# Nanobody substitutions against an AsnC/Lrp ligand binding domain protein

The target is a transcription regulator AsnC/Lrp ligand binding domain-containing protein from candidate division MSBL1.

Target sequence: MAEALILINVEVGTMEKVFERIKKMEQVQRSAMITGPYDIMALAQGRDIEEISQTLMKKIRKIGGVKETTTCVEIE

Starting nanobody, numbered sequentially rather than by an antibody scheme: QLQLVESGGGLVQAGGSLRLSCTASGSVDLIGWFRQGPGKEREFVAVIDLLNGKTYYVDSVKGRFTISRDNAKNTLYLQMNSLKSEDTAVYYCAAIVASYEFFDYWGKGTRVTVSS

This is the structural model for those sequences.
């Protein structure tokens, strides 16, 4: 089982649309819209690192409005 | 209103170590560190999920930085080892309280300068 923090930047005007899509993803355990250097924070869980990096992240990057993603895999 | 106070910044030589502290005035769900280097945008460094104890680090600091907490003092630490000039930045403590749906809190920052 692998866990990751995902930080997402979105295009102007797309924040709530992207957030609603992120919030509904099966792998996403918690998420929030934030006001820092990133727009959306998500805590995700998958079977392994490959599910997160290959499946979940590809789905997120395809959401209209997503500009950038940063994925940080849990240590220990 | 939640307050976050950072301390522990300073001047250190490359290869050296420094420990940053962040004291929170109340309960938080997720707390960690961001940094802003000269001429750069603020970036994620490390965070701990206080509900389950799990930690997350940006790849560039893994193995060098360790986040930890002292619950009795309501204080978060960032132990920074093997410091590089690229680690020069203002380090910000940041926190999320999940009961406040669209909300994050930020400290004022503490400066770290790594000289070569």
């Amino acid at each position: 089982m692998a866990e990751a923090l995902i930080l997402i930047n979105v295009e102007v005007g797309t924040m709530e649309k992207v957030f609603e899509r992120i919030k509904k993803m099966e792998q996403v355990q918690r998420s929030a819209m934030i006001t820092g250097p990133y727009d959306i924070m998500a805590l995700a869980q998958g079977r392994d690192i490959e599910e997160i990096s290959q499946t979940l992240m590809k789905k997120i990057r395809k959401i209209g409005g997503v500009k950038e993603t940063t994925t940080c895999v849990e240590i220990e | 209103q939640l307050q976050l106070v950072e301390s522990g910044g300073g001047l250190v030589q490359a290869g050296g170590s420094l420990r940053l502290s962040c004291t929170a005035s109340g309960s938080v769900d997720l707390i960690g560190w961001f940094r802003q280097g000269p001429g750069k945008e603020r970036e994620f460094v490390a965070v701990i999920d206080l509900l389950n104890g799990k930690t997350y680090y940006v790849d560039s600091v893994k193995g060098r930085f360790t986040i930890s907490r002292d619950n009795a003092k309501n204080t978060l630490y960032l132990q920074m080892n093997s410091l590089k000039s690229e680690d020069t930045a203002v380090y910000y403590c940041a926190a999320i309280v999940a009961s406040y749906e669209f909300f994050d809190y930020w400290g004022k920052g503490t400066r770290v300068t790594v000289s070569s």

All structures and binding effects here are computed rather than measured, and they may be mistaken.

## The target's strands and the edges of the site

The first candidate, Tyr56Arg, is predicted to be strongly unfavorable. In the starting binder, Tyr56 lies against the target's Ala4, Leu5, Leu43, Cys72 and Glu74, a mostly nonpolar patch of strand residues. With arginine there, the binder cannot be placed on the target with any confidence. Glu74 might look like a partner for a positive charge, but the patch probably needs the broad ring more.

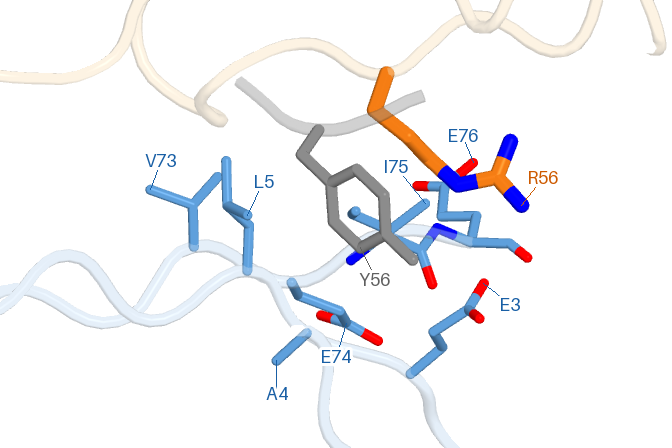
Tyr56Arg, with the old side chain in gray, the new one in orange and target residues, including Ala4, Leu5 and Glu74, in blue. Each close-up shows one of several predicted models, with close polar atoms joined by dashes; only those that persist from model to model count as bonds in the text.

Once Phe102Leu is introduced into the starting design, the predicted interaction stays about the same. The binder's Phe102 rests on target Met33, and leucine keeps that contact while also reaching Ile34 and Thr35. Either hydrophobic side chain seems to serve, and touching more residues brings no evident benefit. Phenylalanine stays.

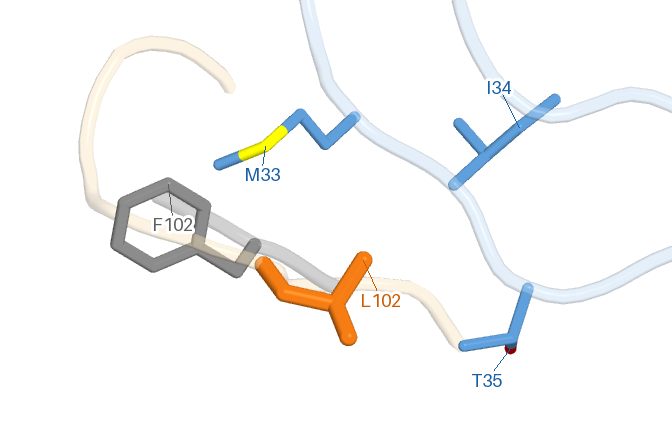
Phe102Leu beside the target's Met33, Ile34 and Thr35.

Modeling suggests that with Leu51Met the binder roughly retains its affinity. Leu51 leans on the target's Arg30, whereas methionine only grazes it. Elsewhere, binder Tyr56 picks up target Glu3, and binder Lys62 forms a hydrogen bond to the backbone of target Val73. These shifts add up to no clear advantage, and the substitution is not kept.

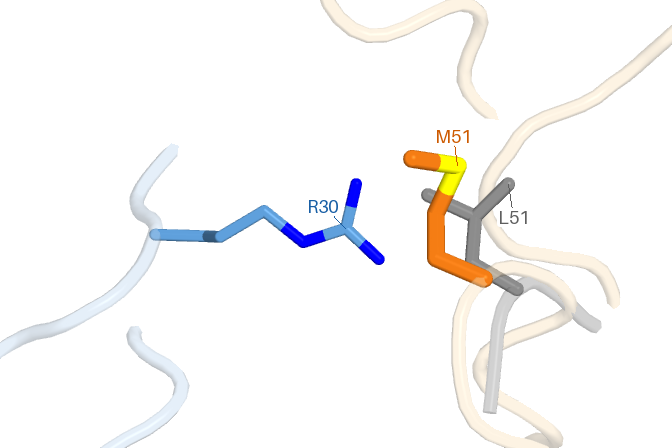
Leu51Met next to the target's Arg30.

For this binder, Tyr56Lys is predicted to hinder binding severely. The ring that covers the target's Leu5, Leu43 and their neighbors gives way to a thin, flexible chain with a charged tip, and no reliable binding arrangement emerges. As with arginine, the cause could be the lost ring, the cost of burying a charge, or both.

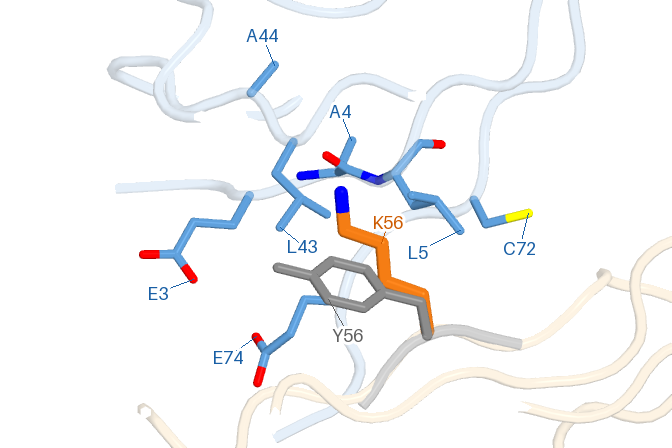
Tyr56Lys laid onto the earlier design's pose, with target residues including Leu5, Leu43, Cys72 and Glu74.

The Leu51Ile variant's computed affinity is essentially maintained. Isoleucine sits against the target's Arg30 as leucine does, so moving the branch point closer to the backbone appears to matter little to this contact. Leucine remains in place.

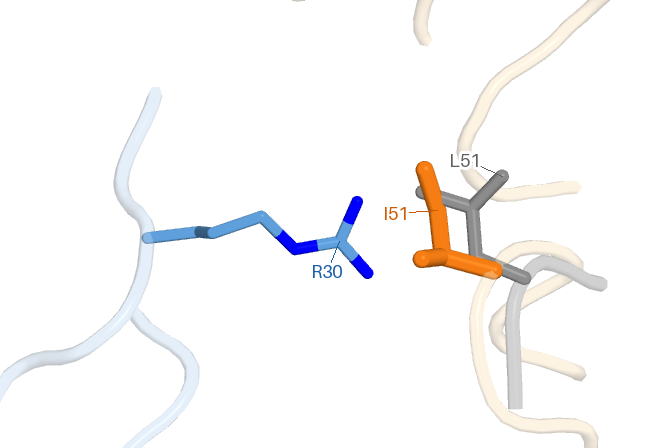
Leu51Ile with the target's Arg30.

Phe103Trp has no appreciable effect on predicted binding. The binder's Phe103 only brushes target Met33, and the larger tryptophan finds no consistent contact at all. Extra aromatic surface presumably earns nothing unless it meets the target. The starting sequence is still the best design so far.

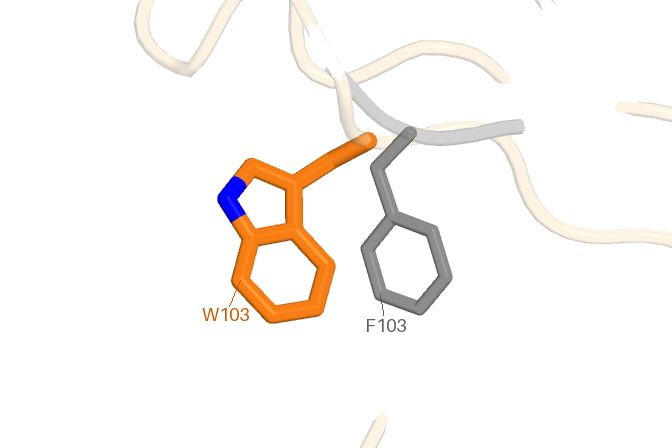
Phe103Trp, with no target residue close enough to be drawn.

## Around the target's Arg30

Once Ala98Met is introduced, the modeled interaction strengthens. Alanine makes no lasting contact with the target, but methionine reaches its Arg30, Ser31 and Met41. Binder Lys62 also gains a hydrogen bond to the backbone of target Val73, though that bond appears with Leu51Met too, without a benefit. The likelier explanation is that a long, pliable, nonpolar side chain fills space that alanine leaves empty. This candidate becomes the best design so far.

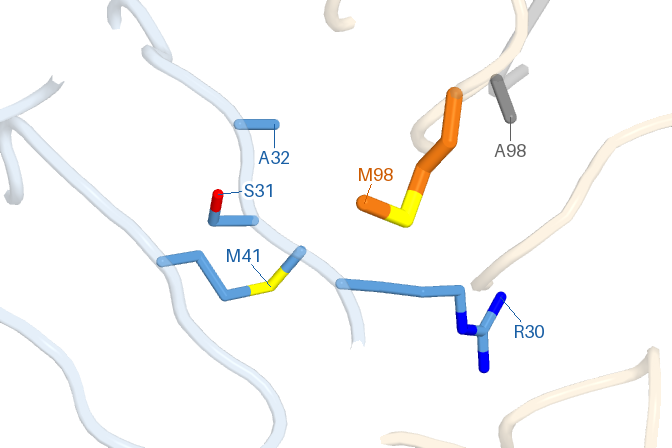
Ala98Met with the target's Arg30, Ser31, Ala32 and Met41.

Modeling suggests that, upon Met98Arg, this new design loses affinity. Arginine has the length, yet it gives up methionine's contacts with target Arg30, Ser31 and Met41 and settles on nothing else, plausibly because its charge is unwelcome near Arg30. A new salt bridge from binder Asp29 to target Arg30 and a contact between binder Asp49 and target Leu43 do not make up the difference. Met98 is retained.

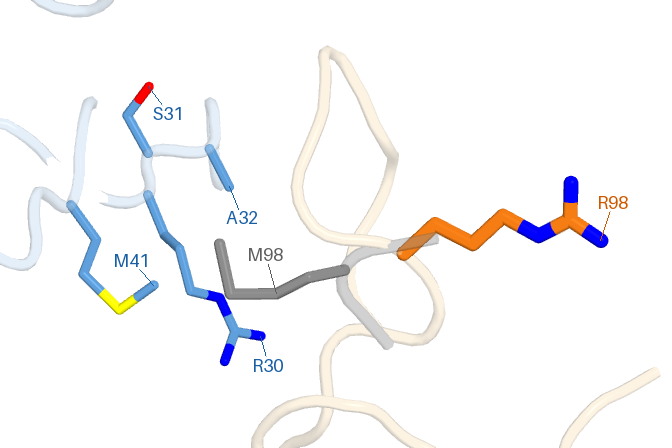
Met98Arg with the target's Arg30, Ser31, Ala32 and Met41.

Asp49Asn is predicted to hinder binding greatly. The binder's Asp49 forms a salt bridge with target Arg30, while asparagine merely skims target Glu3 and Leu43. The surroundings shift as well. Binder Asn52 and Tyr56 gain hydrogen bonds to target Glu3, Tyr56 trades target Leu43 for Cys72, and binder Lys62 loses its bond to target Val73. Because asparagine is nearly the same size and shape as aspartate, the negative charge is probably what counts, and Asp49 stays.

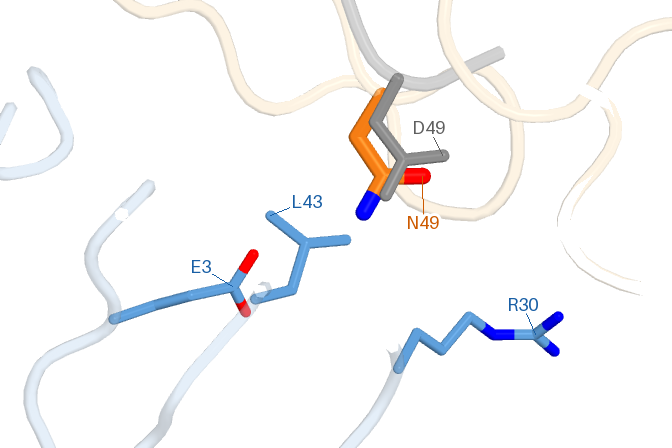
Asp49Asn among the target's Glu3, Arg30 and Leu43.

## The strand surface at Leu5 and Leu43

Tyr56Arg, now made in the design carrying Met98, sharply decreases predicted affinity. Here the tyrosine contacts the target's Glu3, Ala4, Leu5, Leu43 and Glu74, and with arginine the binder's position again becomes uncertain. The added packing at position 98 apparently cannot compensate for this loss.

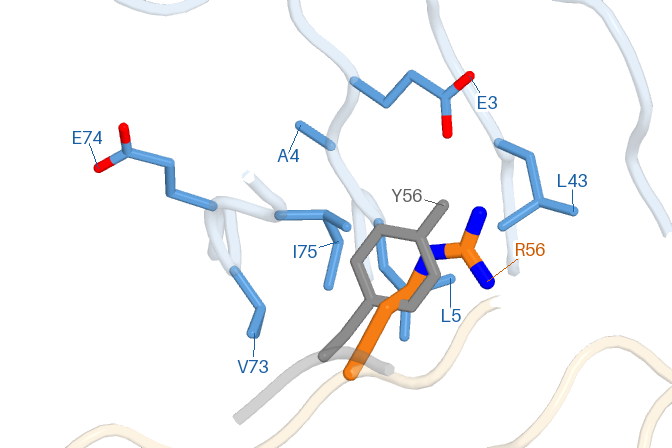
Tyr56Arg with target residues including Glu3, Leu5, Leu43 and Glu74.

Tyr56Ile is also computed to be highly unfavorable. It removes the same tyrosine contacts and yields no trustworthy model of the complex. Isoleucine is uncharged and hydrophobic, so charge alone cannot account for the results at this position. What arginine, lysine and isoleucine all lack is the aromatic ring with its hydroxyl, which suggests that the patch depends on tyrosine's particular shape and chemistry.

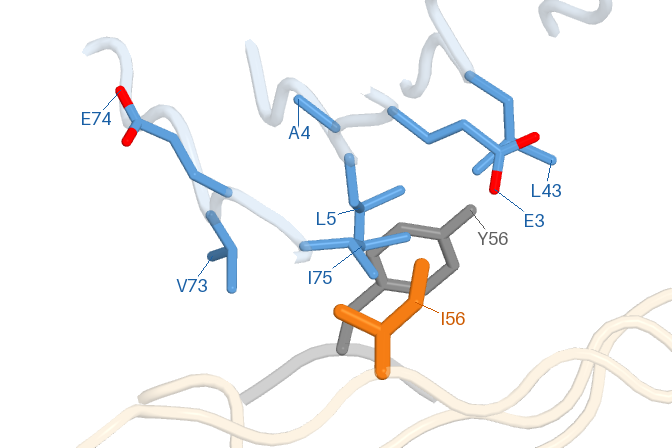
Tyr56Ile with target residues including Ala4, Leu5, Leu43 and Glu74.

## The Ile34 loop and neighboring Met41

With Asp104Tyr, the predicted interaction weakens. The binder's Asp104 nestles against target Ile34 and Thr35, making hydrogen bonds to the backbone of Thr35 and Gly36 and to the Thr35 side chain. Tyrosine holds no stable contact, and binder Ile96 loses touch with target Ile34 as well. A compact carboxylate suits a loop that offers hydrogen bond donors close together, and a bulky ring probably cannot match that geometry. Aspartate is kept.

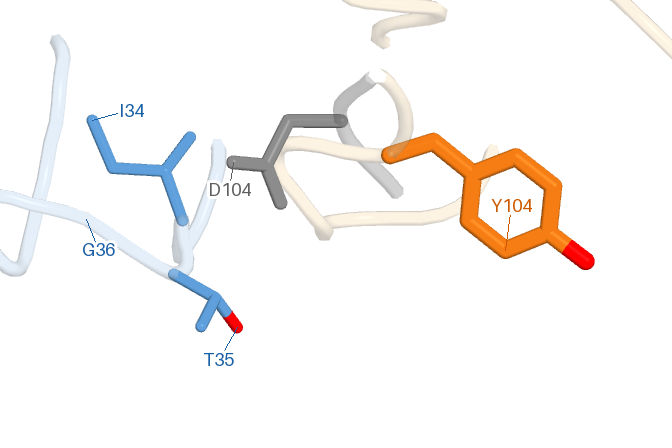
Asp104Tyr beside the target's Ile34, Thr35 and Gly36.

Modeling suggests that Leu30Glu costs the binder much of its affinity. In the best design so far, Leu30 sits on the target's Met41 and Leu43, and with glutamate no dependable complex is found. Although target Arg30 is nearby, the leucine's actual partners are hydrophobic. A carboxylate here would likely shed its water for little in return.

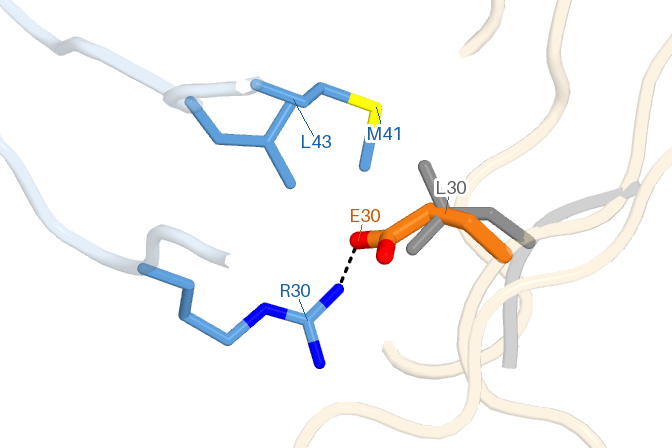
Leu30Glu with the target's Arg30, Met41 and Leu43.

For this binder, Ile96Phe is predicted to help binding substantially. Phenylalanine touches the same target residues as isoleucine, Ile34 and Met41. Meanwhile binder Met98 extends its contacts to target Ala32, and binder Leu30 comes off target Met41. These small changes do not by themselves explain so large a gain, though the bigger ring may fill the nonpolar space between Ile34 and Met41 more completely. The best design so far is now Ala98Met + Ile96Phe.

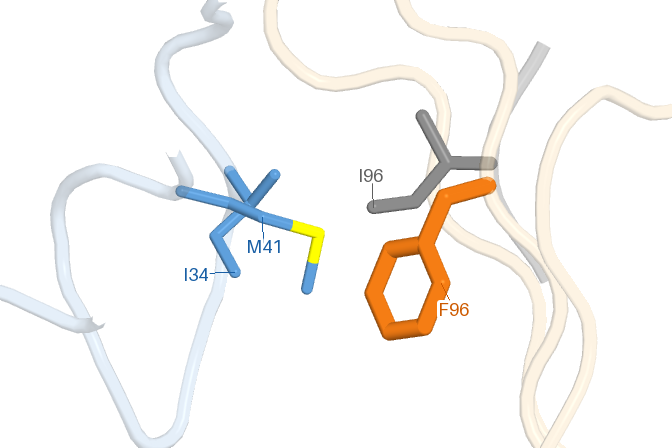
Ile96Phe with the target's Ile34 and Met41.

## Beside the target's Ala32 and Arg30

The Tyr100Arg variant of that design has about the same computed affinity. Both tyrosine and arginine make only glancing contact with target Ala32. That so different a side chain changes so little suggests that the position faces mostly solvent. The substitution is not carried forward.

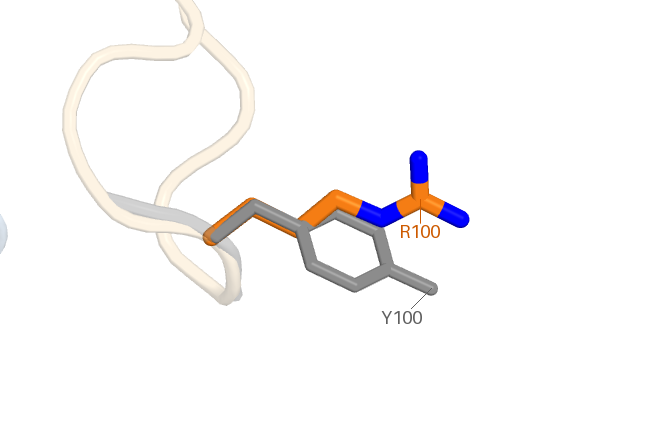
Tyr100Arg, with no target residue near enough to be shown.

Leu51Val is predicted to be close to neutral. The shorter valine still rests against target Arg30, and binder Lys54 gains a salt bridge with target Glu76 without a clear payoff. With methionine, isoleucine and valine each performing much like leucine, position 51 looks tolerant of different nonpolar shapes. Leucine stays.

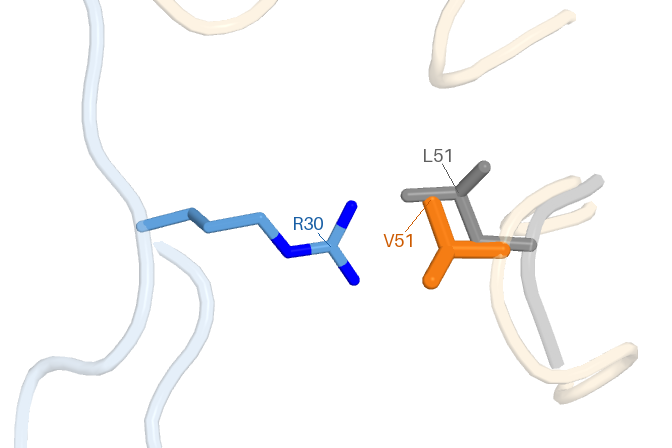
Leu51Val alongside the target's Arg30.

## The interface as a whole

The best design overall is Ile96Phe + Ala98Met. It is predicted to bind far better than the starting nanobody, and its interface is modeled with confidence.

Final sequence: QLQLVESGGGLVQAGGSLRLSCTASGSVDLIGWFRQGPGKEREFVAVIDLLNGKTYYVDSVKGRFTISRDNAKNTLYLQMNSLKSEDTAVYYCAAFVMSYEFFDYWGKGTRVTVSS

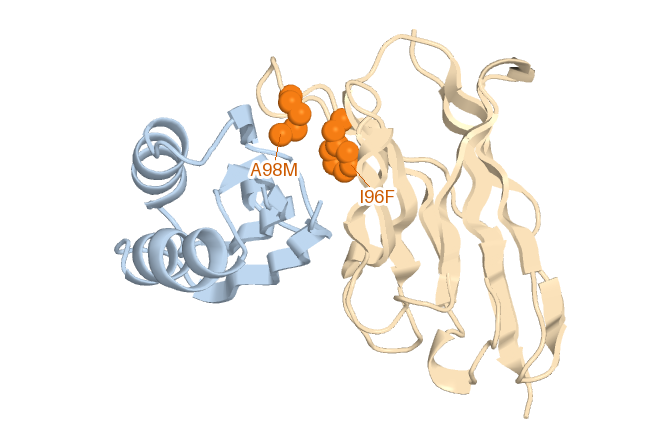
The whole final complex, with the target in pale blue, the binder in pale orange and the Ile96Phe + Ala98Met side chains as orange spheres.

The predictions favor a binder that covers the target's nonpolar strand surface with large, well-fitted side chains. Both gains come near target Met41: an aromatic ring at binder position 96, which also meets Ile34, and a long uncharged chain at 98, which runs along Arg30, Ser31 and Ala32. Tyrosine is preferred at 56, over the target's Leu5 and Leu43, and leucine is preferred to glutamate at 30.

Two binder aspartates supply the polar anchors, Asp49 pairing with target Arg30 and Asp104 hydrogen bonding to the loop at target Thr35. The binder's Phe34, Arg42, Phe44 and Trp106 together cover the target loop from Gly36 to Tyr38, with Phe44 also reaching the strands, but no candidate tests their importance.

Binder positions 51, 100, 102 and 103 accept the substitutions tried without a predicted gain. The changes to avoid, by these predictions, are putting charge into the packing positions 30, 56 and 98, exchanging the Tyr56 ring for an aliphatic chain, neutralizing Asp49, and replacing Asp104 with a bulky aromatic residue.